User: The target is a DUF4440 domain-containing protein from the Bacteroidota/Chlorobiota group.

Target sequence: MHRLWILVLLFACNTAPATSPDEEKKIITEISSARAKAFNEGNASGIAFHFTDDAKLMAPGKPAQTGKAAVQAYYQSIFDEYSTQLESHYEEVEVSGSLAYGRGFAKVTLVPKKGGAPITSTAKYLNILKKQADGTWKTTHDIWNDN

Starting nanobody, numbered sequentially: EVQLVESGGGLVQPGGSLRLSCAASGRTISKLSMAWFRQAPGQEREFVAGIRSSGGSTLYADSVRGRFTNSRDNSKNTLYLQMNSLRAEDTAVYYCAAGDPKFGFSLPLPGNYAYWGQGTLVTVSS

Predicted starting complex, target first:
């Protein structure tokens, strides 16, 4: 009488990563590029699209602002007064499960729509991102300060 | 309520220097973001330099970077603009502005400033 010992493997974890960490880093880098494009088009809603509903925008010299509407209003107030040019990139991106961060550099030139000298600044920034239930990545925290 | 009074304007030759002062009363400037704007005849008011309430970071218009220095003295409740290597295109009325940063604030945006001085004239001419 041989007893059947095959019934021990009934439960495998049925969740496998949909993408590799290197593929996830590429997706996050493309978010940075899409945000820069929206910034350069003066598209505040296109920027806010990349944020969660409860995201924190932490601009220099003011309290954190919460939510997509606050993000959109912040960038819209700039675009109402200025044409904008952003050069930005992540210097490092790390992914751990459903959380990621990107640390980077930005150079922003603001050109007054009504005339006057451009204003150029550089900043260092950190984004925290979270993978959403639909598999997309959204920014939960955005902090920067000037160089 | 904050009152701002600019002084130190005048006539200067190209390459010369001036120091503008903005004396504040009513509130301490250490808790305010402050800026200098200027307006030449027939032009819109433009941003020159701004300083945040915390950290003391200063942002400059590209045309003045390296020539102008924005600073504050909290003990005198006064904002200063040191203007070196002056050029004819620096001729303008210079305004001091102050705003409360707790409501969201971008230094170059004139609509973010609740308090304005009456201005001081700078003329750069040979």

All structures and binding outcomes here are computed, with no binder made or tested. Is Arg52Ile/Gly104His a predicted upgrade over the starting design?

Reply: No, it is a large predicted downgrade, so the start remains the incumbent. The binder's Arg52, in CDR2, rests against target Pro60 and forms a salt bridge with target Asp146, while Gly104, in CDR3, grazes target Lys62. The candidate cannot be placed reliably on the target. Isoleucine cannot form that salt bridge, but either change could be responsible.

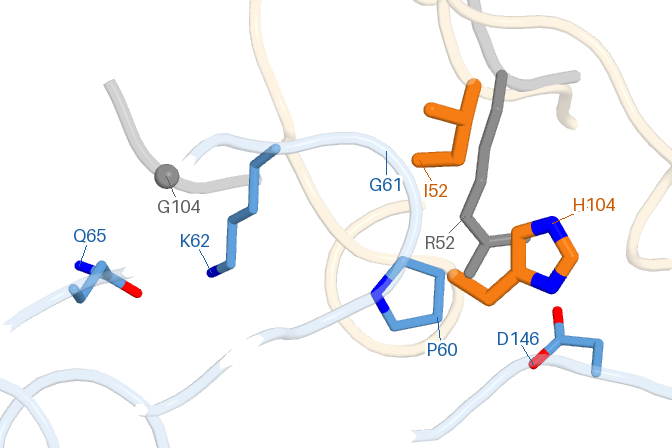
Arg52Ile/Gly104His overlaid on the earlier pose near target Pro60, Lys62 and Asp146, with old side chains gray, new ones orange and target residues blue. In every panel, a dashed line is a polar contact in that particular model; the text counts only contacts that most of the models share.

User: Does the nanobody bind better in the predictions with Ser53Lys?

Reply: No, it is predicted to bind worse. Ser53, in CDR2, has no lasting target contact, and the lysine candidate's placement is uncertain, so the contacts do not explain the loss.

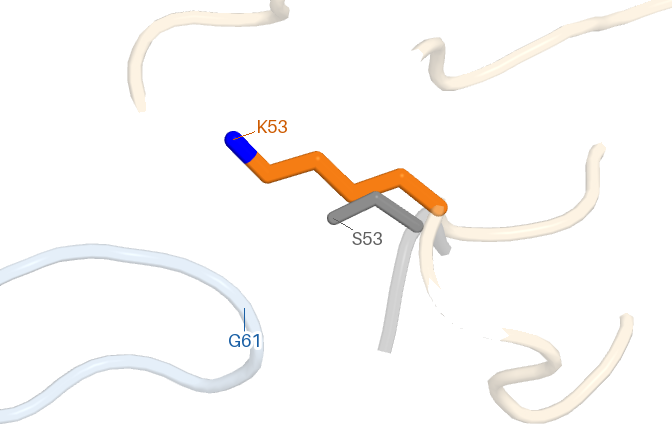
Ser53Lys beside target Gly61.

User: Is Pro108Ala predicted to improve on the incumbent?

Reply: No, it is a large step backward. Pro108, in CDR3, lies against target Tyr82 and Ile119, and its backbone hydrogen-bonds to that tyrosine. Alanine yields no dependable pose, perhaps because it offers these residues too little nonpolar surface.

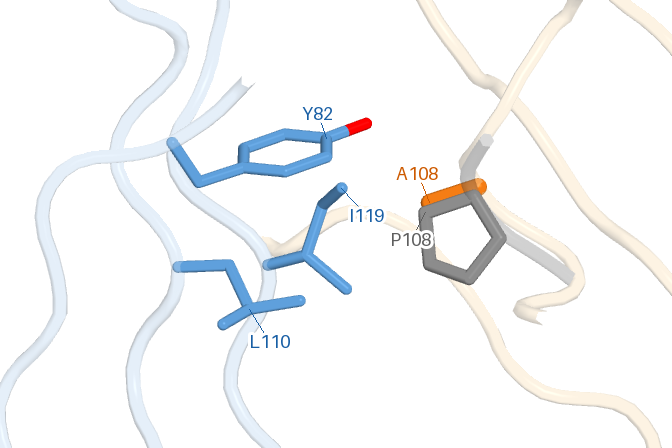
Pro108Ala overlaid on the earlier pose near target Tyr82, Leu110 and Ile119.

User: Imagine the incumbent with only Pro110Val changed. How would its affinity compare?

Reply: Its predicted affinity is lower. The binder's Pro110 makes no consistent target contact, and the valine candidate has no clear docking position. Proline may help shape CDR3, though the contacts cannot show that.

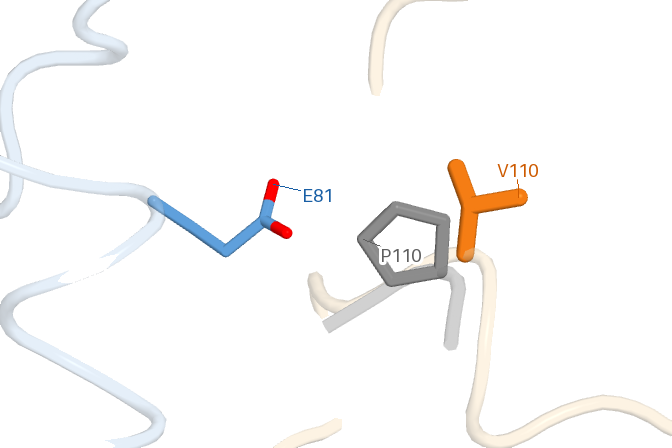
Pro110Val beside target Glu81.

User: Does Arg52His/Phe103Asp make the modelled binding less effective?

Reply: No, it is predicted to be more effective, and this candidate becomes the incumbent. His52 gives up arginine's salt bridge to target Asp146, but hydrogen-bonds to the backbone of target Pro60 and sits against both Pro60 and Gly61. A compact polar ring may suit this target loop. CDR3 position 103 has no stable contact before or after, and this comparison cannot credit either change alone.

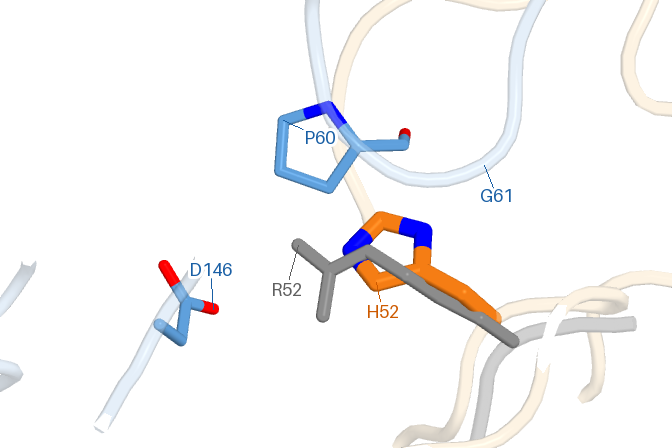
Arg52His with target Pro60, Gly61 and Asp146.

User: Is Leu59Gly an upgrade over the new incumbent?

Reply: No, it is a steep predicted downgrade. Leu59, in CDR2, leans on target Ile119, and with glycine no reliable pose emerges. Removing the side chain probably costs that hydrophobic contact and may loosen the backbone.

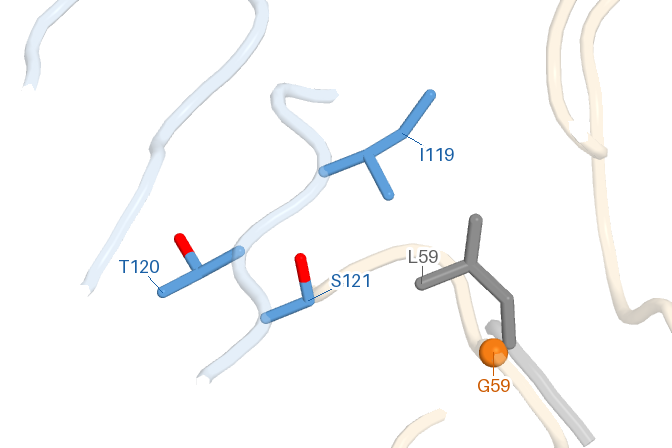
Leu59Gly with target Ile119, Thr120 and Ser121.

User: Is binding expected to be better with Pro108Ser?

Reply: No, it is expected to be far worse. Proline's contacts with target Tyr82 and Ile119 give way to an uncertain placement. Serine is small, like alanine, and also polar, so it probably covers this hydrophobic patch poorly.

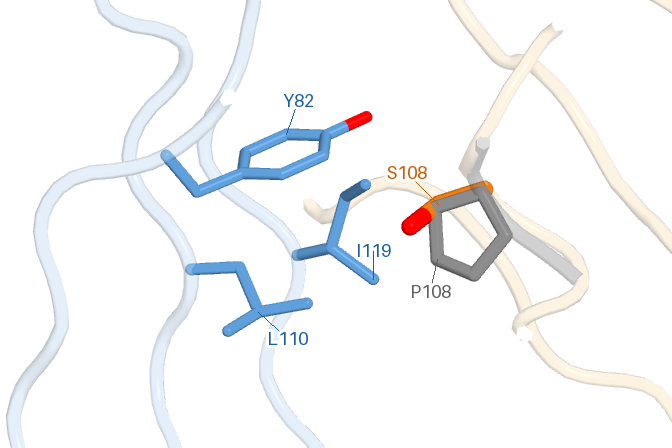
Pro108Ser overlaid on the earlier pose near target Tyr82, Leu110 and Ile119.

User: Is Pro108Val predicted to be an improvement?

Reply: Yes, an improvement, and it is carried forward. Val108 keeps the backbone hydrogen bond to target Tyr82 and the packing against Tyr82 and Ile119, and also reaches target Leu110. Its branched, nonpolar side chain seems to fill the patch more fully, and proline's ring appears dispensable.

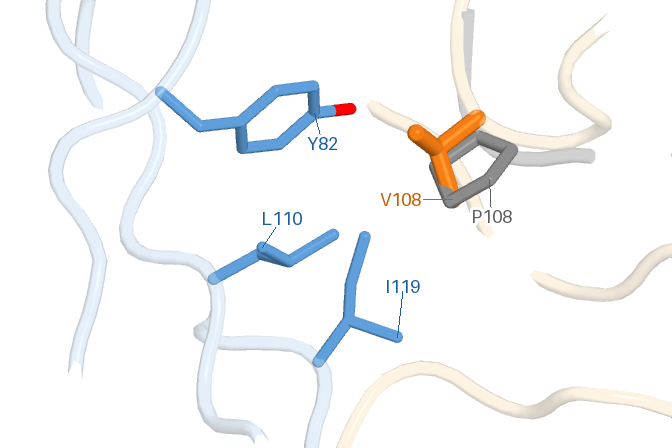
Pro108Val with target Tyr82, Leu110 and Ile119.

User: Suppose the only change is Asp103Asn. How would affinity compare?

Reply: Computed affinity is much lower. In the incumbent, the binder's Asp103 only brushes target Gln65, while the asparagine candidate has no trustworthy pose. The two residues are similar in size, which suggests the negative charge matters, but no contact shows why.

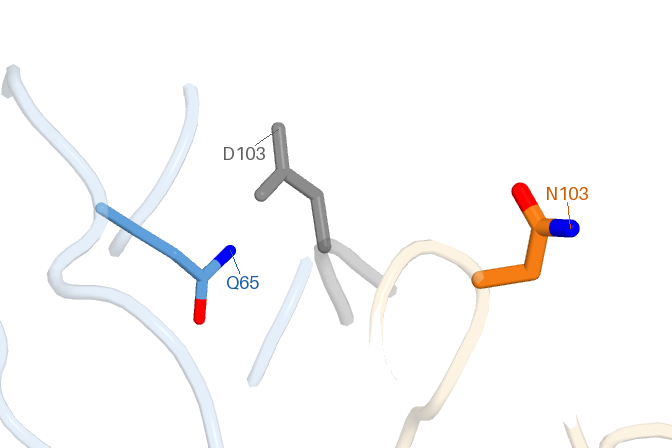
Asp103Asn overlaid on the earlier pose near target Gln65.

User: Does His52Phe render the binder less effective in the predictions?

Reply: Yes, it is predicted to be far less effective. Phe52 still lies against target Pro60 and Gly61, but loses histidine's hydrogen bond to the Pro60 backbone. Phenylalanine's ring has no donor, so the likely lesson is that packing alone is insufficient here.

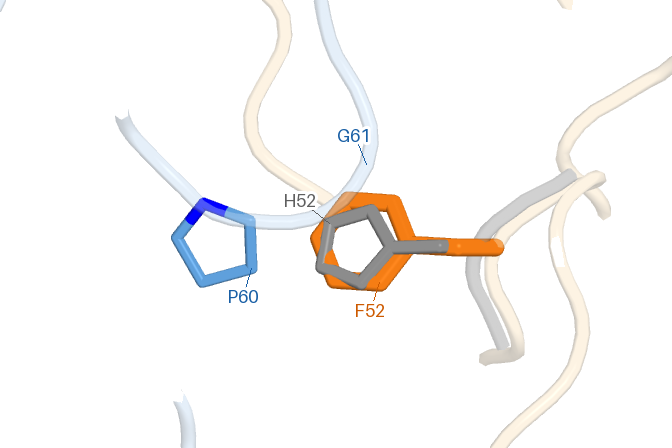
His52Phe with target Pro60 and Gly61.

User: Is Leu109Val an upgrade over the incumbent?

Reply: Yes, it is a predicted upgrade, and it is kept. Leu109, in CDR3, touches target Ser77, Ile78, Glu81 and Tyr82, whereas valine touches only Ile78. Elsewhere, however, binder Ser53 gains a hydrogen bond to the backbone of target Gly61, binder Ser106 meets target Ile78, and binder Pro110 meets target Glu81. The shorter side chain may let the surrounding loop settle against the target helix.

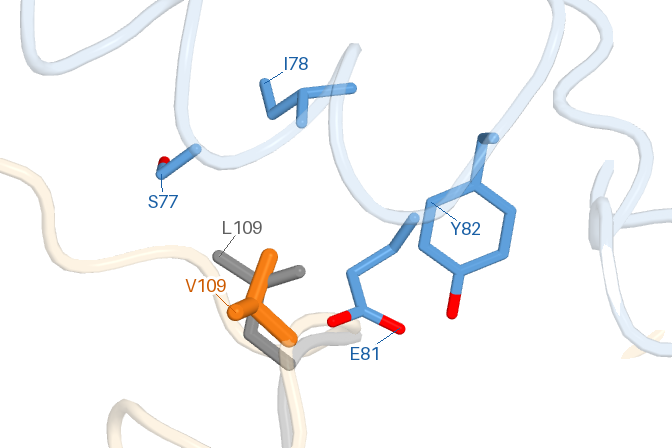
Leu109Val with target Ser77, Ile78, Glu81 and Tyr82.

User: Is modelled binding better with His52Arg?

Reply: No, modelled binding is far worse. Restoring arginine replaces histidine's hold on target Pro60 and Gly61 with an unresolved pose. This isolates position 52 and favors histidine in the current design, perhaps because arginine is too long and flexible for the same fit.

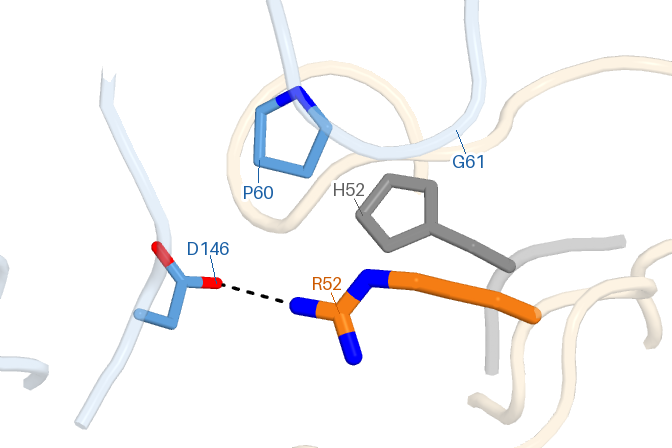
His52Arg with target Pro60, Gly61 and Asp146.

User: Do the predictions make Ser106Leu an improvement?

Reply: No, they make it a big step backward. In CDR3, Ser106 contacts target Ile78, and leucine extends this to Tyr74 and Ser77 on the same helix. But binder Ser53 loses its bond to target Gly61, binder Pro101 leaves target Lys62, and binder Val109 leaves target Ile78. The added bulk may prop the surfaces apart.

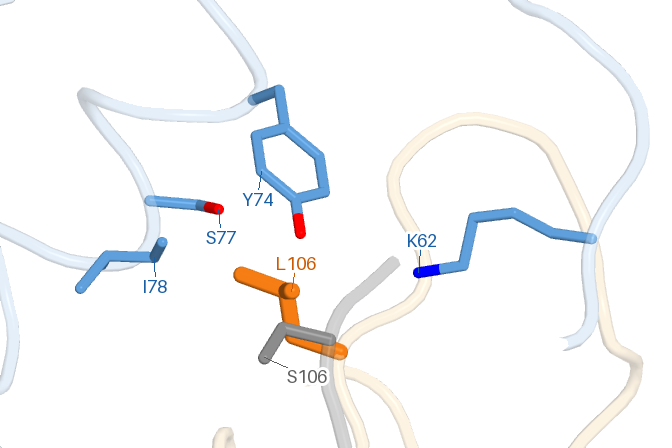
Ser106Leu with target Lys62, Tyr74, Ser77 and Ile78.

User: Imagine a candidate differing only by Val108Ile. How would its affinity compare?

Reply: Its expected affinity is far lower. Val108 fits against target Tyr82, Leu110 and Ile119, but isoleucine, one carbon larger, gives no convincing pose. Together with the alanine and serine results, this suggests a hydrophobic site with a narrow size tolerance.

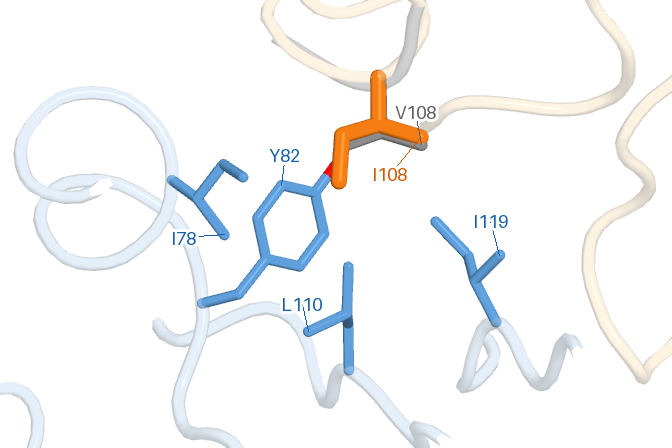
Val108Ile with target Ile78, Tyr82, Leu110 and Ile119.

User: Does Ser57Asp make predicted binding less effective?

Reply: Yes, it is predicted to be less effective. Ser57, in CDR2, has no persistent target contact, and aspartate only skims target Asn147. An unpartnered charge near the interface could be costly, but the contacts leave the cause open.

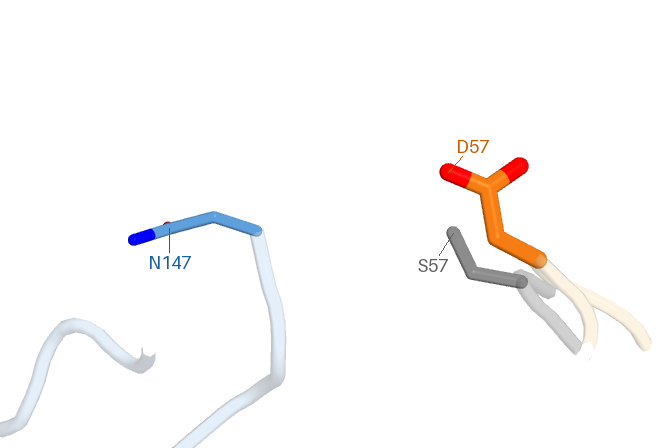
Ser57Asp beside target Asn147.

User: Is Gly104Leu an upgrade?

Reply: No, it is a large predicted downgrade. In the incumbent, the backbone of Gly104 hydrogen-bonds to target Ser77, and the leucine candidate cannot be positioned with confidence. CDR3 may need glycine's small size or flexibility here, which would also fit the earlier candidate containing Gly104His.

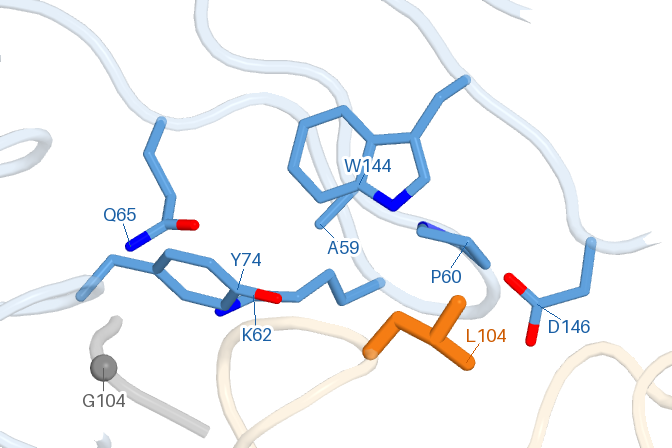
Gly104Leu overlaid on the earlier pose near target Pro60, Lys62, Tyr74 and Trp144.

User: Is the nanobody expected to bind better with Ser54Asp?

Reply: Yes, it is expected to bind better, and the change is kept. Both residues at this CDR2 position only graze target Gly61. The gains appear in CDR3, where Phe105 now rests on target Ser77 and Asn112 hydrogen-bonds to target Lys62. The effect seems indirect, since aspartate's own contacts do not explain it.

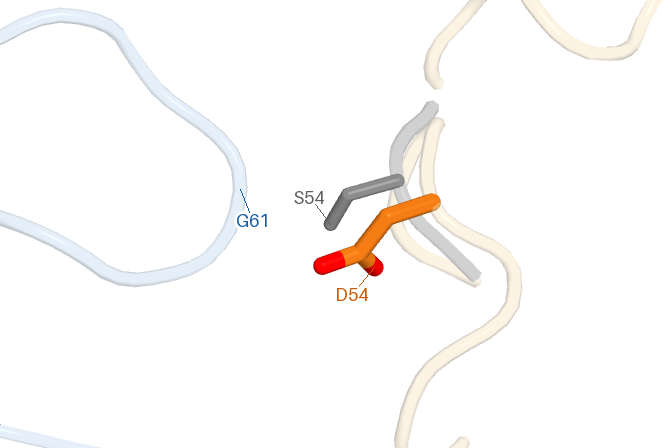
Ser54Asp beside target Gly61.

User: Which design is best overall?

Reply: The one carrying Arg52His/Ser54Asp/Phe103Asp/Pro108Val/Leu109Val. It is predicted to bind far better than the start, with a confidently modelled interface.

Final sequence: EVQLVESGGGLVQPGGSLRLSCAASGRTISKLSMAWFRQAPGQEREFVAGIHSDGGSTLYADSVRGRFTNSRDNSKNTLYLQMNSLRAEDTAVYYCAAGDPKDGFSLVVPGNYAYWGQGTLVTVSS

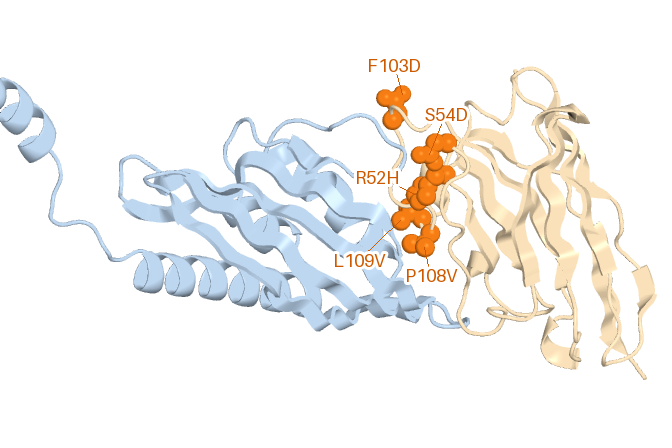
The final complex, with the target pale blue, the binder pale orange and the side chains that differ from the start as orange spheres.

User: What does this target want from a binder?

Reply: The predictions favor closely fitted hydrophobic cover for target Tyr82, Leu110 and Ile119. Binder Val108 touches all three, and binder Phe47 and Leu59 add to the packing on Ile119. Along the target helix from Tyr74 to Glu81, they favor compact CDR3 residues: Gly104, Ser106, Val109 and Pro110.

At the target's Pro60 and Gly61, they favor a ring that can hydrogen-bond: binder His52, which in the final design also bonds to target Asp146. Aspartates at binder positions 54 and 103 are preferred for less clear reasons.

The framework contributes too, though no candidate varies it. Its Glu44 meets target Lys114, Glu46 bonds to the backbone of target Ala117, Asp62 engages target Pro118 through Thr120, and Arg65 bonds to the backbone of target Thr120.

On the binder, the predictions argue against leucine's bulk at 104 or 106, glycine at 59, phenylalanine or arginine at 52, asparagine at 103, and alanine, serine or isoleucine at 108. Lys53, Asp57 and Val110 carry smaller penalties. Overall, they favor side chains that let the whole interface fit, even when a larger one would touch more of the target by itself.